# Fitting an antibody to a Streptomyces SH3 domain

A binder at this site faced a mixed surface: arginines and acidic residues, an exposed tryptophan, and a loop rich in glycine and proline. Glycine has no side chain to grip and proline has no backbone NH to donate, so how should an antibody divide its side chains between packing and polar contact?

The target was an SH3 domain-containing protein from Streptomyces: MFSDGLRLRGGPGAHEPVWGQLYESDTLTVTECQGNWAHVRLEGRSAGGLRDGTVGWSASRYVLPAPVPEISRALPPGC

The starting antibody Fv, numbered sequentially along each chain, was: VH: QVQLQHSGGGLEQPGGSLRISCAASGFTYNNYAMSWVRQAPGKGLQWVSTIQGDGGIAHYADSVRGRFTVSRDTSKNMVYLQMNSLRVEDTALYYCVKYDSGLDFWGQGTLVTVSS VL: DIQMTQSPATLSVSPGETVTLSCRASQSILDDLAWYRHKAGQAPMILVSGGNTLASGAPARFSGSGYGTEFTLTITSLQSEDFAVYYCLQYNNPGSTFGQGTKVEVK

Predicted complex (target, then binder):
């Protein structure tokens, strides 16, 4: 039985089509944000079976670290 | 404002090929998935294909897989549907669609007719 | 592909009535369900996304409900523009799927 994963979507929005699911064990690179959505790239195969290098959009609150002022310049564009 | 302009379309014979296209403006094209949806005469809406905004991955309905190819040209803000091995049942009005949060921008459609 | 089954196929009603349309998925789609109104000669109009979120620009008389496999669209006080065909769309997996549609027609 799977616990619910974080949906990976084809665009920045809740109406956007879902490509698959991301899990806490997955390693991601965040490359940009638009509003409340973050563009991510998988680093390695996901626990849910998505291939290395798969890209898509997820809700940014689940994939960004908590904001800290001293490192905000390191965030991707729009984040 | 989002605008989706169709081109291509027309009449083809079964077994033939046709390419239809959609020019997109008014948004950051690379960020959004684009879809093709069709409606055959007297029938409901049918999803055909979706391509990611960055062009990496495409998905197809079973009825067109292996015959149709969706692609995009980010420098021209274009999405294309190459339709090979056409069948009579591919006759439909084909819409280009952009999804957005709370969204829904549909082009006006282009007609593809496949008949002998 | 996930199958989407709409019911009823056709609904004959009078203006001002309240109606409920149903959409069932062959497997769980969580809340990745949208409703569309399609009037002849026009592009489809989104009404609801996420199962229950009214789309920007959609009239307040529309409301969606459901999660998993069973979803409904309720239209209160039908207006003349609501006599149309309604579609549900799942977008929970790489292949999206429309239901076959429900035609709402004047009695």
């Amino acid at each position: 039985m799977f616990s619910d994963g974080l949906r990976l979507r084809g665009g920045p929005g809740a109406h956007e089509p879902v490509w698959g699911q991301l899990y806490e064990s997955d390693t991601l690179t965040v490359t940009e944000c638009q509003g409340n959505w973050a563009h991510v790239r998988l680093e390695g195969r996901s626990a849910g079976g998505l291939r290395d290098g798969t890209v898509g959009w997820s809700a940014s609150r689940y994939v960004l670290p908590a904001p800290v002022p001293e490192i905000s310049r390191a965030l991707p564009p729009g984040c | 404002q989002v605008q989706l302009q169709h081109s291509g379309g027309g009449l083809e014979q079964p077994g033939g090929s046709l390419r239809i296209s959609c020019a997109a403006s008014g948004f950051t094209y690379n960020n959004y998935a684009m879809s093709w949806v069709r409606q055959a005469p007297g029938k409901g809406l049918q999803w055909v294909s979706t391509i990611q905004g960055d062009g990496g991955i495409a998905h197809y309905a079973d009825s067109v897989r292996g015959r149709f190819t969706v692609s995009r040209d980010t420098s021209k803000n274009m999405v294309y549907l190459q339709m090979n091995s056409l069948r009579v049942e591919d006759t439909a009005l084909y819409y280009c669609v952009k999804y957005d949060s709370g969204l829904d921008f549909w082009g006006q459609g282009t007609l593809v007719t496949v008949s002998s | 592909d996930i199958q989407m089954t709409q019911s009823p196929a056709t609904l004959s009603v009078s203006p001002g009535e309240t109606v409920t349309l149903s959409c069932r998925a062959s497997q769980s789609i969580l809340d990745d369900l949208a409703w569309y109104r399609h009037k002849a000669g026009q592009a489809p109009m989104i009404l609801v996304s996420g199962g229950n979120t009214l789309a920007s620009g959609a009239p307040a008389r529309f409301s969606g409900s459901g999660y998993g496999t069973e979803f409904t669209l309720t239209i209160t006080s039908l207006q003349s523009e609501d006599f149309a065909v309604y579609y549900c769309l799942q977008y929970n997996n790489p292949g999206s799927t429309f239901g076959q549609g429900t035609k709402v027609e004047v009695k």

All structures and outcomes here were computed, and none was checked by experiment. Each mutant was built on the best design so far, called the template, and compared with it.

## Heavy-chain Y32→R/I57→S

In CDR-H1, Y32 packed against target P12 and hydrogen-bonded to Q34. In CDR-H2, I57 only grazed target T54. With both edits present, the predicted hold on the target tightened greatly, and this mutant became the template.

R32 kept the P12 packing, hydrogen-bonded to that residue's backbone and formed a salt bridge with target E16. S57 packed against target W19 and hydrogen-bonded to it. Both replacements plausibly supplied better-placed polar groups, though their contributions could not be separated.

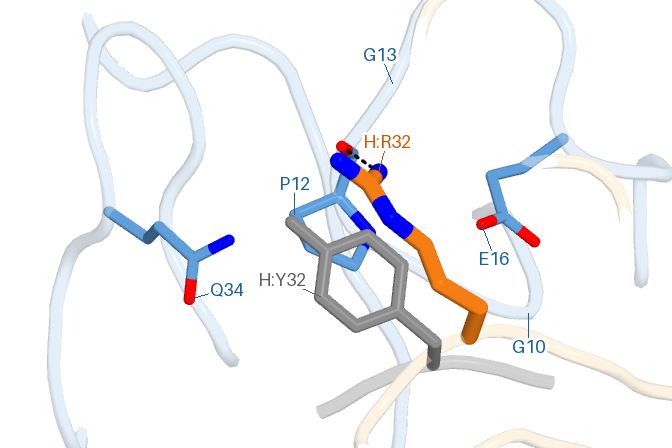
Heavy-chain Y32→R near target P12, E16 and Q34, with the old side chain gray, the new one orange and target residues blue. Dashes in these pictures mark polar contacts in a single prediction; the text follows the consensus of the predictions, so the two can differ.

## Heavy-chain Y29→N/Y99→E

Y29 rested against target Q34, and Y99, in CDR-H3, against H15. The modelled effect on binding was strongly detrimental, so the template stayed.

N29 hardly reached Q34. E99 hydrogen-bonded to H15 but sat close to target E16, also negatively charged. Repulsion and lost aromatic packing may both have hurt.

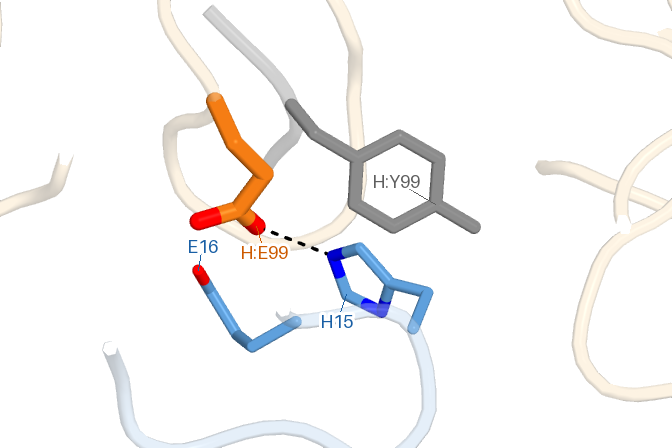
Heavy-chain Y99→E beside target H15 and E16.

## Heavy-chain G53→L/D54→Y

In CDR-H2, G53 made a backbone-to-backbone hydrogen bond with target G10, while D54 hydrogen-bonded to target H39. According to the prediction, this mutant bound far worse than the template, and it was dropped.

Y54 packed on H39, but L53 had no stable contact and heavy-chain S57 lost W19. The added bulk probably kept this loop from lying close.

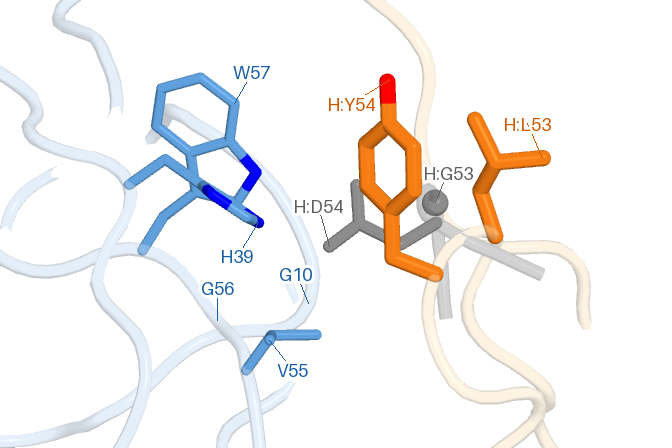
Heavy-chain G53→L/D54→Y with target G10, H39 and W57.

## Heavy-chain G56→S with light-chain L30→K/Y91→L

G56 had no lasting contact. In CDR-L1, L30 packed on target R7. In CDR-L3, Y91 packed on target H15 and P17 and made a backbone hydrogen bond with V18. This mutant seemed, in the model, to bind more strongly, and all three edits passed into the template.

K30 hydrogen-bonded to target Q21 and the backbones of D4 and G5, which may have outweighed its closeness to positively charged R7. L91 gave up H15 but kept P17 and V18, and heavy-chain D104 gained a hydrogen bond to H15. S56 merely brushed target V55. No edit could be credited alone.

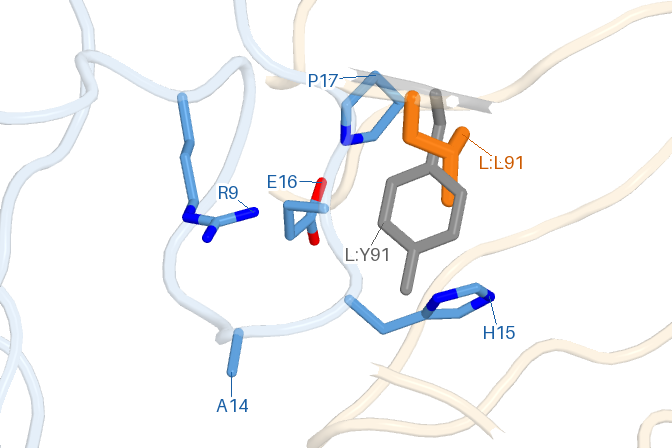
Light-chain Y91→L beside target H15, E16 and P17.

## Heavy-chain R32→N/D104→M

R32 held target P12 by packing and a hydrogen bond to its backbone; D104, in CDR-H3, packed against and hydrogen-bonded to H15. With these edits, the computed hold loosened sharply, and neither was kept.

The binder shifted position. N32 hydrogen-bonded to target E16 instead, M104 found no steady partner, and heavy-chain N31 lost P12 and Q34. Asparagine was perhaps too short to replace arginine, and methionine lacked aspartate's polar grip.

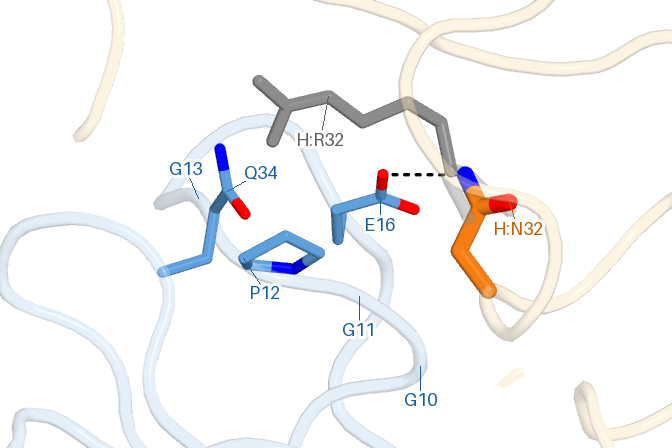
Heavy-chain R32→N near target P12, E16 and Q34.

## Heavy-chain A33→Q/D104→S

A33 lay against target G10 and P17, its backbone hydrogen-bonded to E16, while D104 held H15. The predicted effect was heavily unfavorable, leaving the template unchanged.

Q33 hydrogen-bonded to target E16, W19 and the P17 backbone. However, S104 lost H15, and heavy-chain N31 and R32 gave up contacts at P12. The new bonds may have come at the price of displacing CDR-H1.

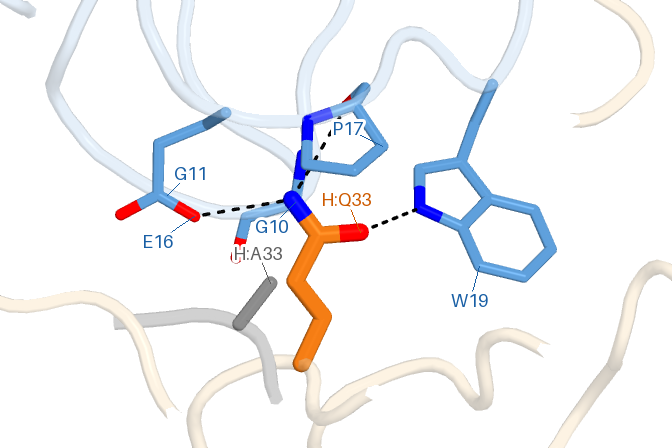
Heavy-chain A33→Q among target G10, E16, P17 and W19.

## Heavy-chain Q52→D with light-chain S49→F

Q52 packed on target G10 and W19 and hydrogen-bonded to the V55 backbone. Framework residue S49 touched target H15. The prediction had this mutant binding far worse than the template, and it was discarded.

The model could not place the binder reliably, so any explanation was tentative. Aspartate cannot donate glutamine's hydrogen bond, and phenylalanine might have crowded H15.

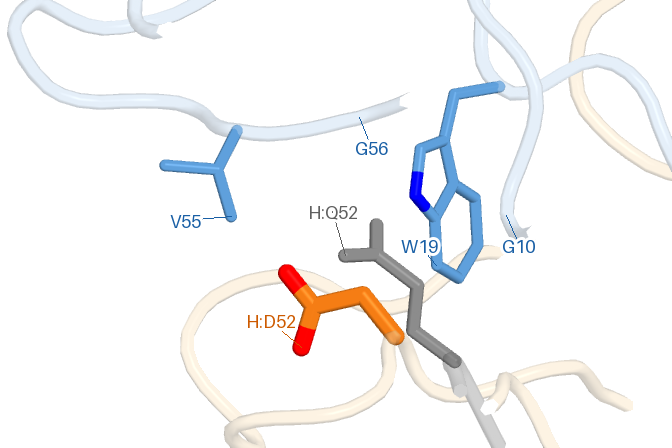
Heavy-chain Q52→D with target G10, W19 and V55.

## Heavy-chain T50→A/L103→G

T50 packed against target P17 and W19, whereas L103 scarcely met H15. Modelled binding appeared much weaker, and the template stood.

A50 kept W19 but lost P17, and G103 made no stable contact. Heavy-chain N31 and R32 again lost contacts at P12. Trimming these side chains possibly removed support for the surrounding loops.

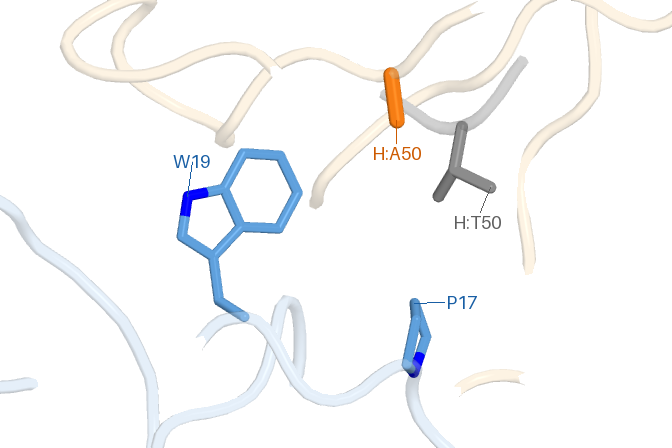
Heavy-chain T50→A beside target P17 and W19.

## Heavy-chain R32→I/Q52→I/D104→T

The old residues hydrogen-bonded to the target's P12 backbone, V55 backbone and H15, respectively. Given these edits, the expected hold slackened greatly, and none was carried forward.

I32 packed on target P12 and W57, I52 packed on W19 and V55, and T104 only skimmed H15. Hydrophobic contact apparently could not replace the lost hydrogen bonds.

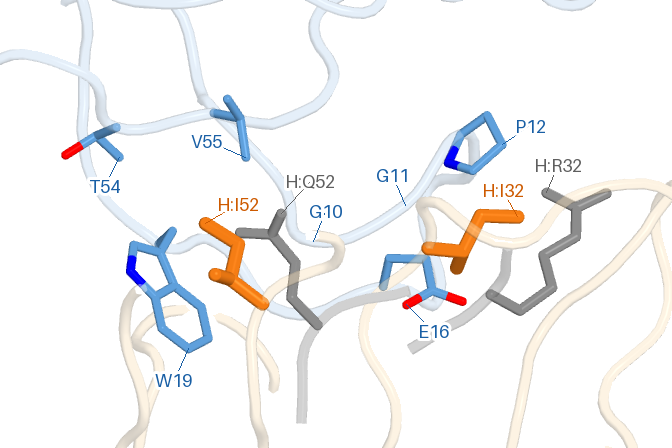
Heavy-chain R32→I/Q52→I near target P12, W19 and V55.

## Heavy-chain S57→N with light-chain P94→L

Both positions met target W19, S57 through a hydrogen bond and P94 through packing. The computed effect on binding was severely detrimental, and the template was retained.

No dependable pose emerged to explain it. Larger side chains around the tryptophan, or loss of proline's rigidity, could have been responsible.

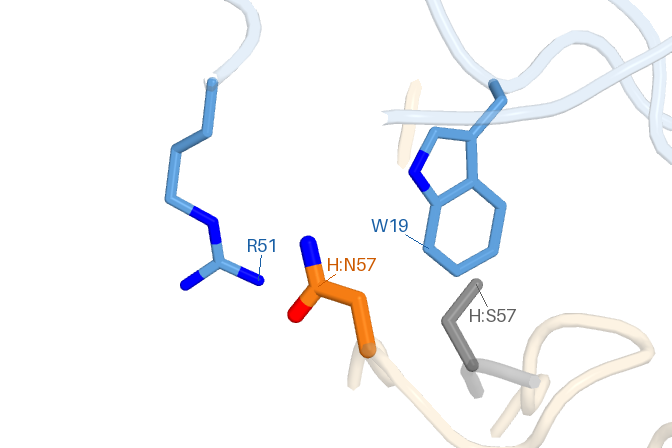
Heavy-chain S57→N with target W19 and R51.

## Heavy-chain N31→F with light-chain K30→S

N31 packed on target P12 and hydrogen-bonded to Q34, while K30 reached D4, G5, R7 and Q21. According to the model, this mutant bound far worse than the template and was set aside.

Its placement was uncertain. Phenylalanine lacks asparagine's amide, and serine was probably too short to span lysine's partners.

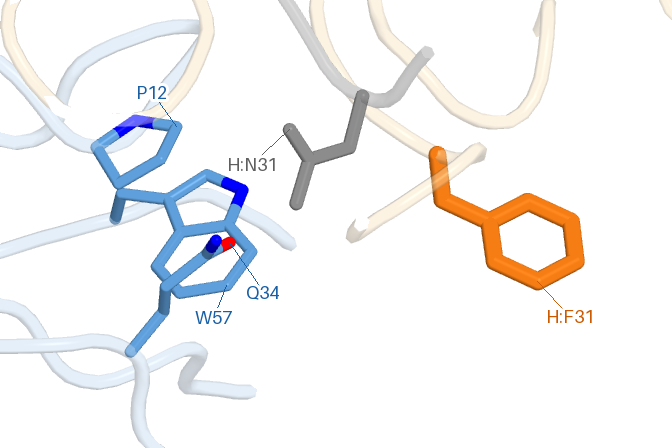
Heavy-chain N31→F near target P12, Q34 and W57.

## Heavy-chain Q52→T/Y99→M

Q52 bridged target G10, W19 and the V55 backbone, and Y99 packed on H15 and P17. Predicted binding looked much weaker, so the template remained.

Here too the pose was unresolved. Threonine lacks glutamine's reach and methionine lacks tyrosine's flat face, and either loss might have mattered.

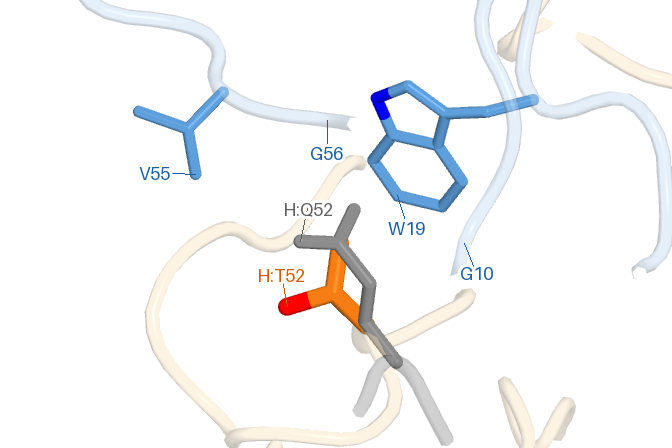
Heavy-chain Q52→T with target G10, W19 and V55.

## Heavy-chain N31→Y/S57→I/Y99→F

N31 contacted target P12 and Q34, S57 hydrogen-bonded to W19, and Y99 lay against H15 and P17. With this trio, the modelled hold loosened dramatically, and the edits were dropped.

Without a trustworthy pose, the cause stayed open. Even the conservative Y99→F could not be judged apart from the added bulk at 31 and the return to isoleucine at 57.

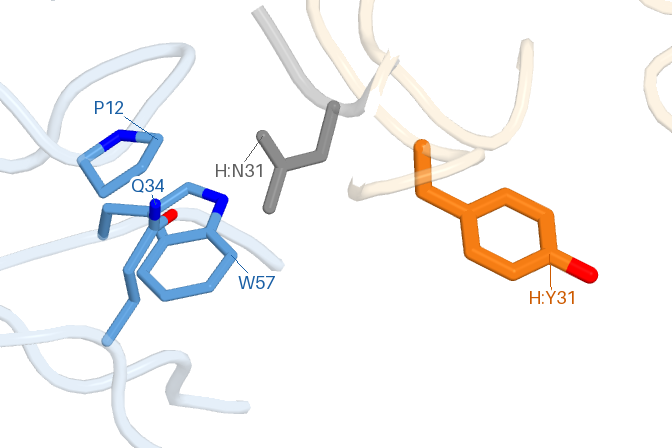
Heavy-chain N31→Y near target P12, Q34 and W57.

## Heavy-chain Y99→H/L103→Y with light-chain K30→G

Y99 packed on target H15 and P17, L103 grazed H15, and K30 hydrogen-bonded to Q21 and the D4 and G5 backbones. The predicted effect was strongly unfavorable, and the template held.

H99 kept only P17, Y103 still hardly touched H15, and heavy-chain D104 lost H15 altogether. G30 just brushed target R7. Weakening both patches together likely explained the drop.

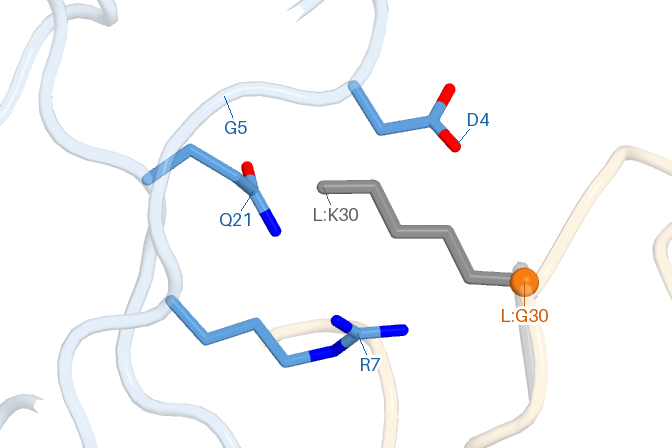
Light-chain K30→G with target D4, G5, R7 and Q21.

## Light-chain G95→P/S96→Y

Neither CDR-L3 residue had steady contact with the target. According to the prediction, this mutant bound better than the template, and both edits were kept.

Y96 packed on target P17 and V18 and hydrogen-bonded to the V18 backbone, while heavy-chain H59 gained a hydrogen bond to W19. Tyrosine plausibly filled unused space. P95 made no stable contact but may have stiffened the loop.

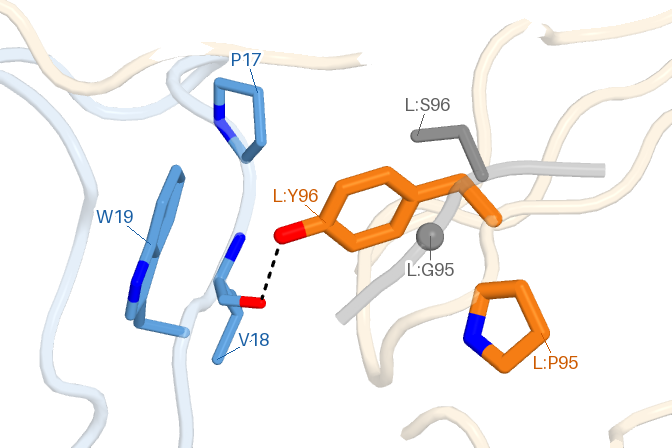
Light-chain G95→P/S96→Y beside target P17, V18 and W19.

## What this target wants from a binder

The best design carried heavy-chain Y32→R/G56→S/I57→S and light-chain L30→K/Y91→L/G95→P/S96→Y, and was predicted to bind far better than the start.

Its sequence was: VH: QVQLQHSGGGLEQPGGSLRISCAASGFTYNNRAMSWVRQAPGKGLQWVSTIQGDGSSAHYADSVRGRFTVSRDTSKNMVYLQMNSLRVEDTALYYCVKYDSGLDFWGQGTLVTVSS VL: DIQMTQSPATLSVSPGETVTLSCRASQSIKDDLAWYRHKAGQAPMILVSGGNTLASGAPARFSGSGYGTEFTLTITSLQSEDFAVYYCLQLNNPPYTFGQGTKVEVK

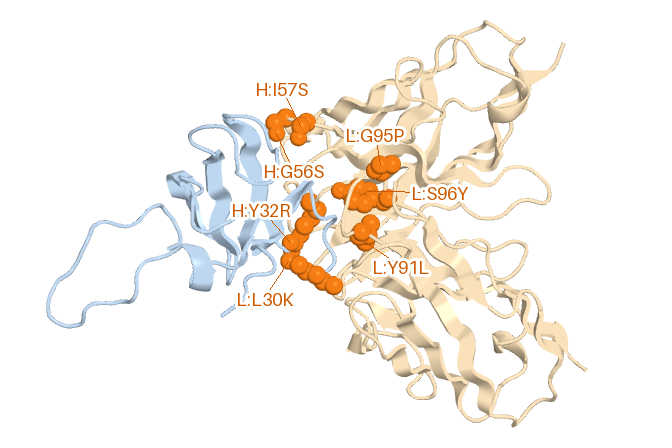
The final complex, with the target pale blue, the binder pale orange and side chains that differ from the start as orange spheres.

Because edits always came in groups, the preferences at single positions are inferences. Overall, the predictions favored side chains that pack while also hydrogen-bonding, often to the target's backbone: heavy-chain R32 at P12, heavy-chain Q52 at W19 and V55, light-chain K30 at D4 and G5, and light-chain Y96 at P17 and V18.

On the heavy chain, they also favored an amide at 31 for target Q34, small A33 and G53 against G10, and compact, polar T50 and S57 around W19. Target H15 was best served by aromatic Y99 together with acidic D104. On the light chain, L91 packed on target P17, and the salt bridges from D31 to target R7 and from D32 to R7 and R9 persisted, though these aspartates were never edited.

The predictions argued against adding bulk beside target G10, placing an acid at heavy-chain 99 near E16, shortening light-chain K30, or trading hydrogen-bonding side chains for purely hydrophobic ones.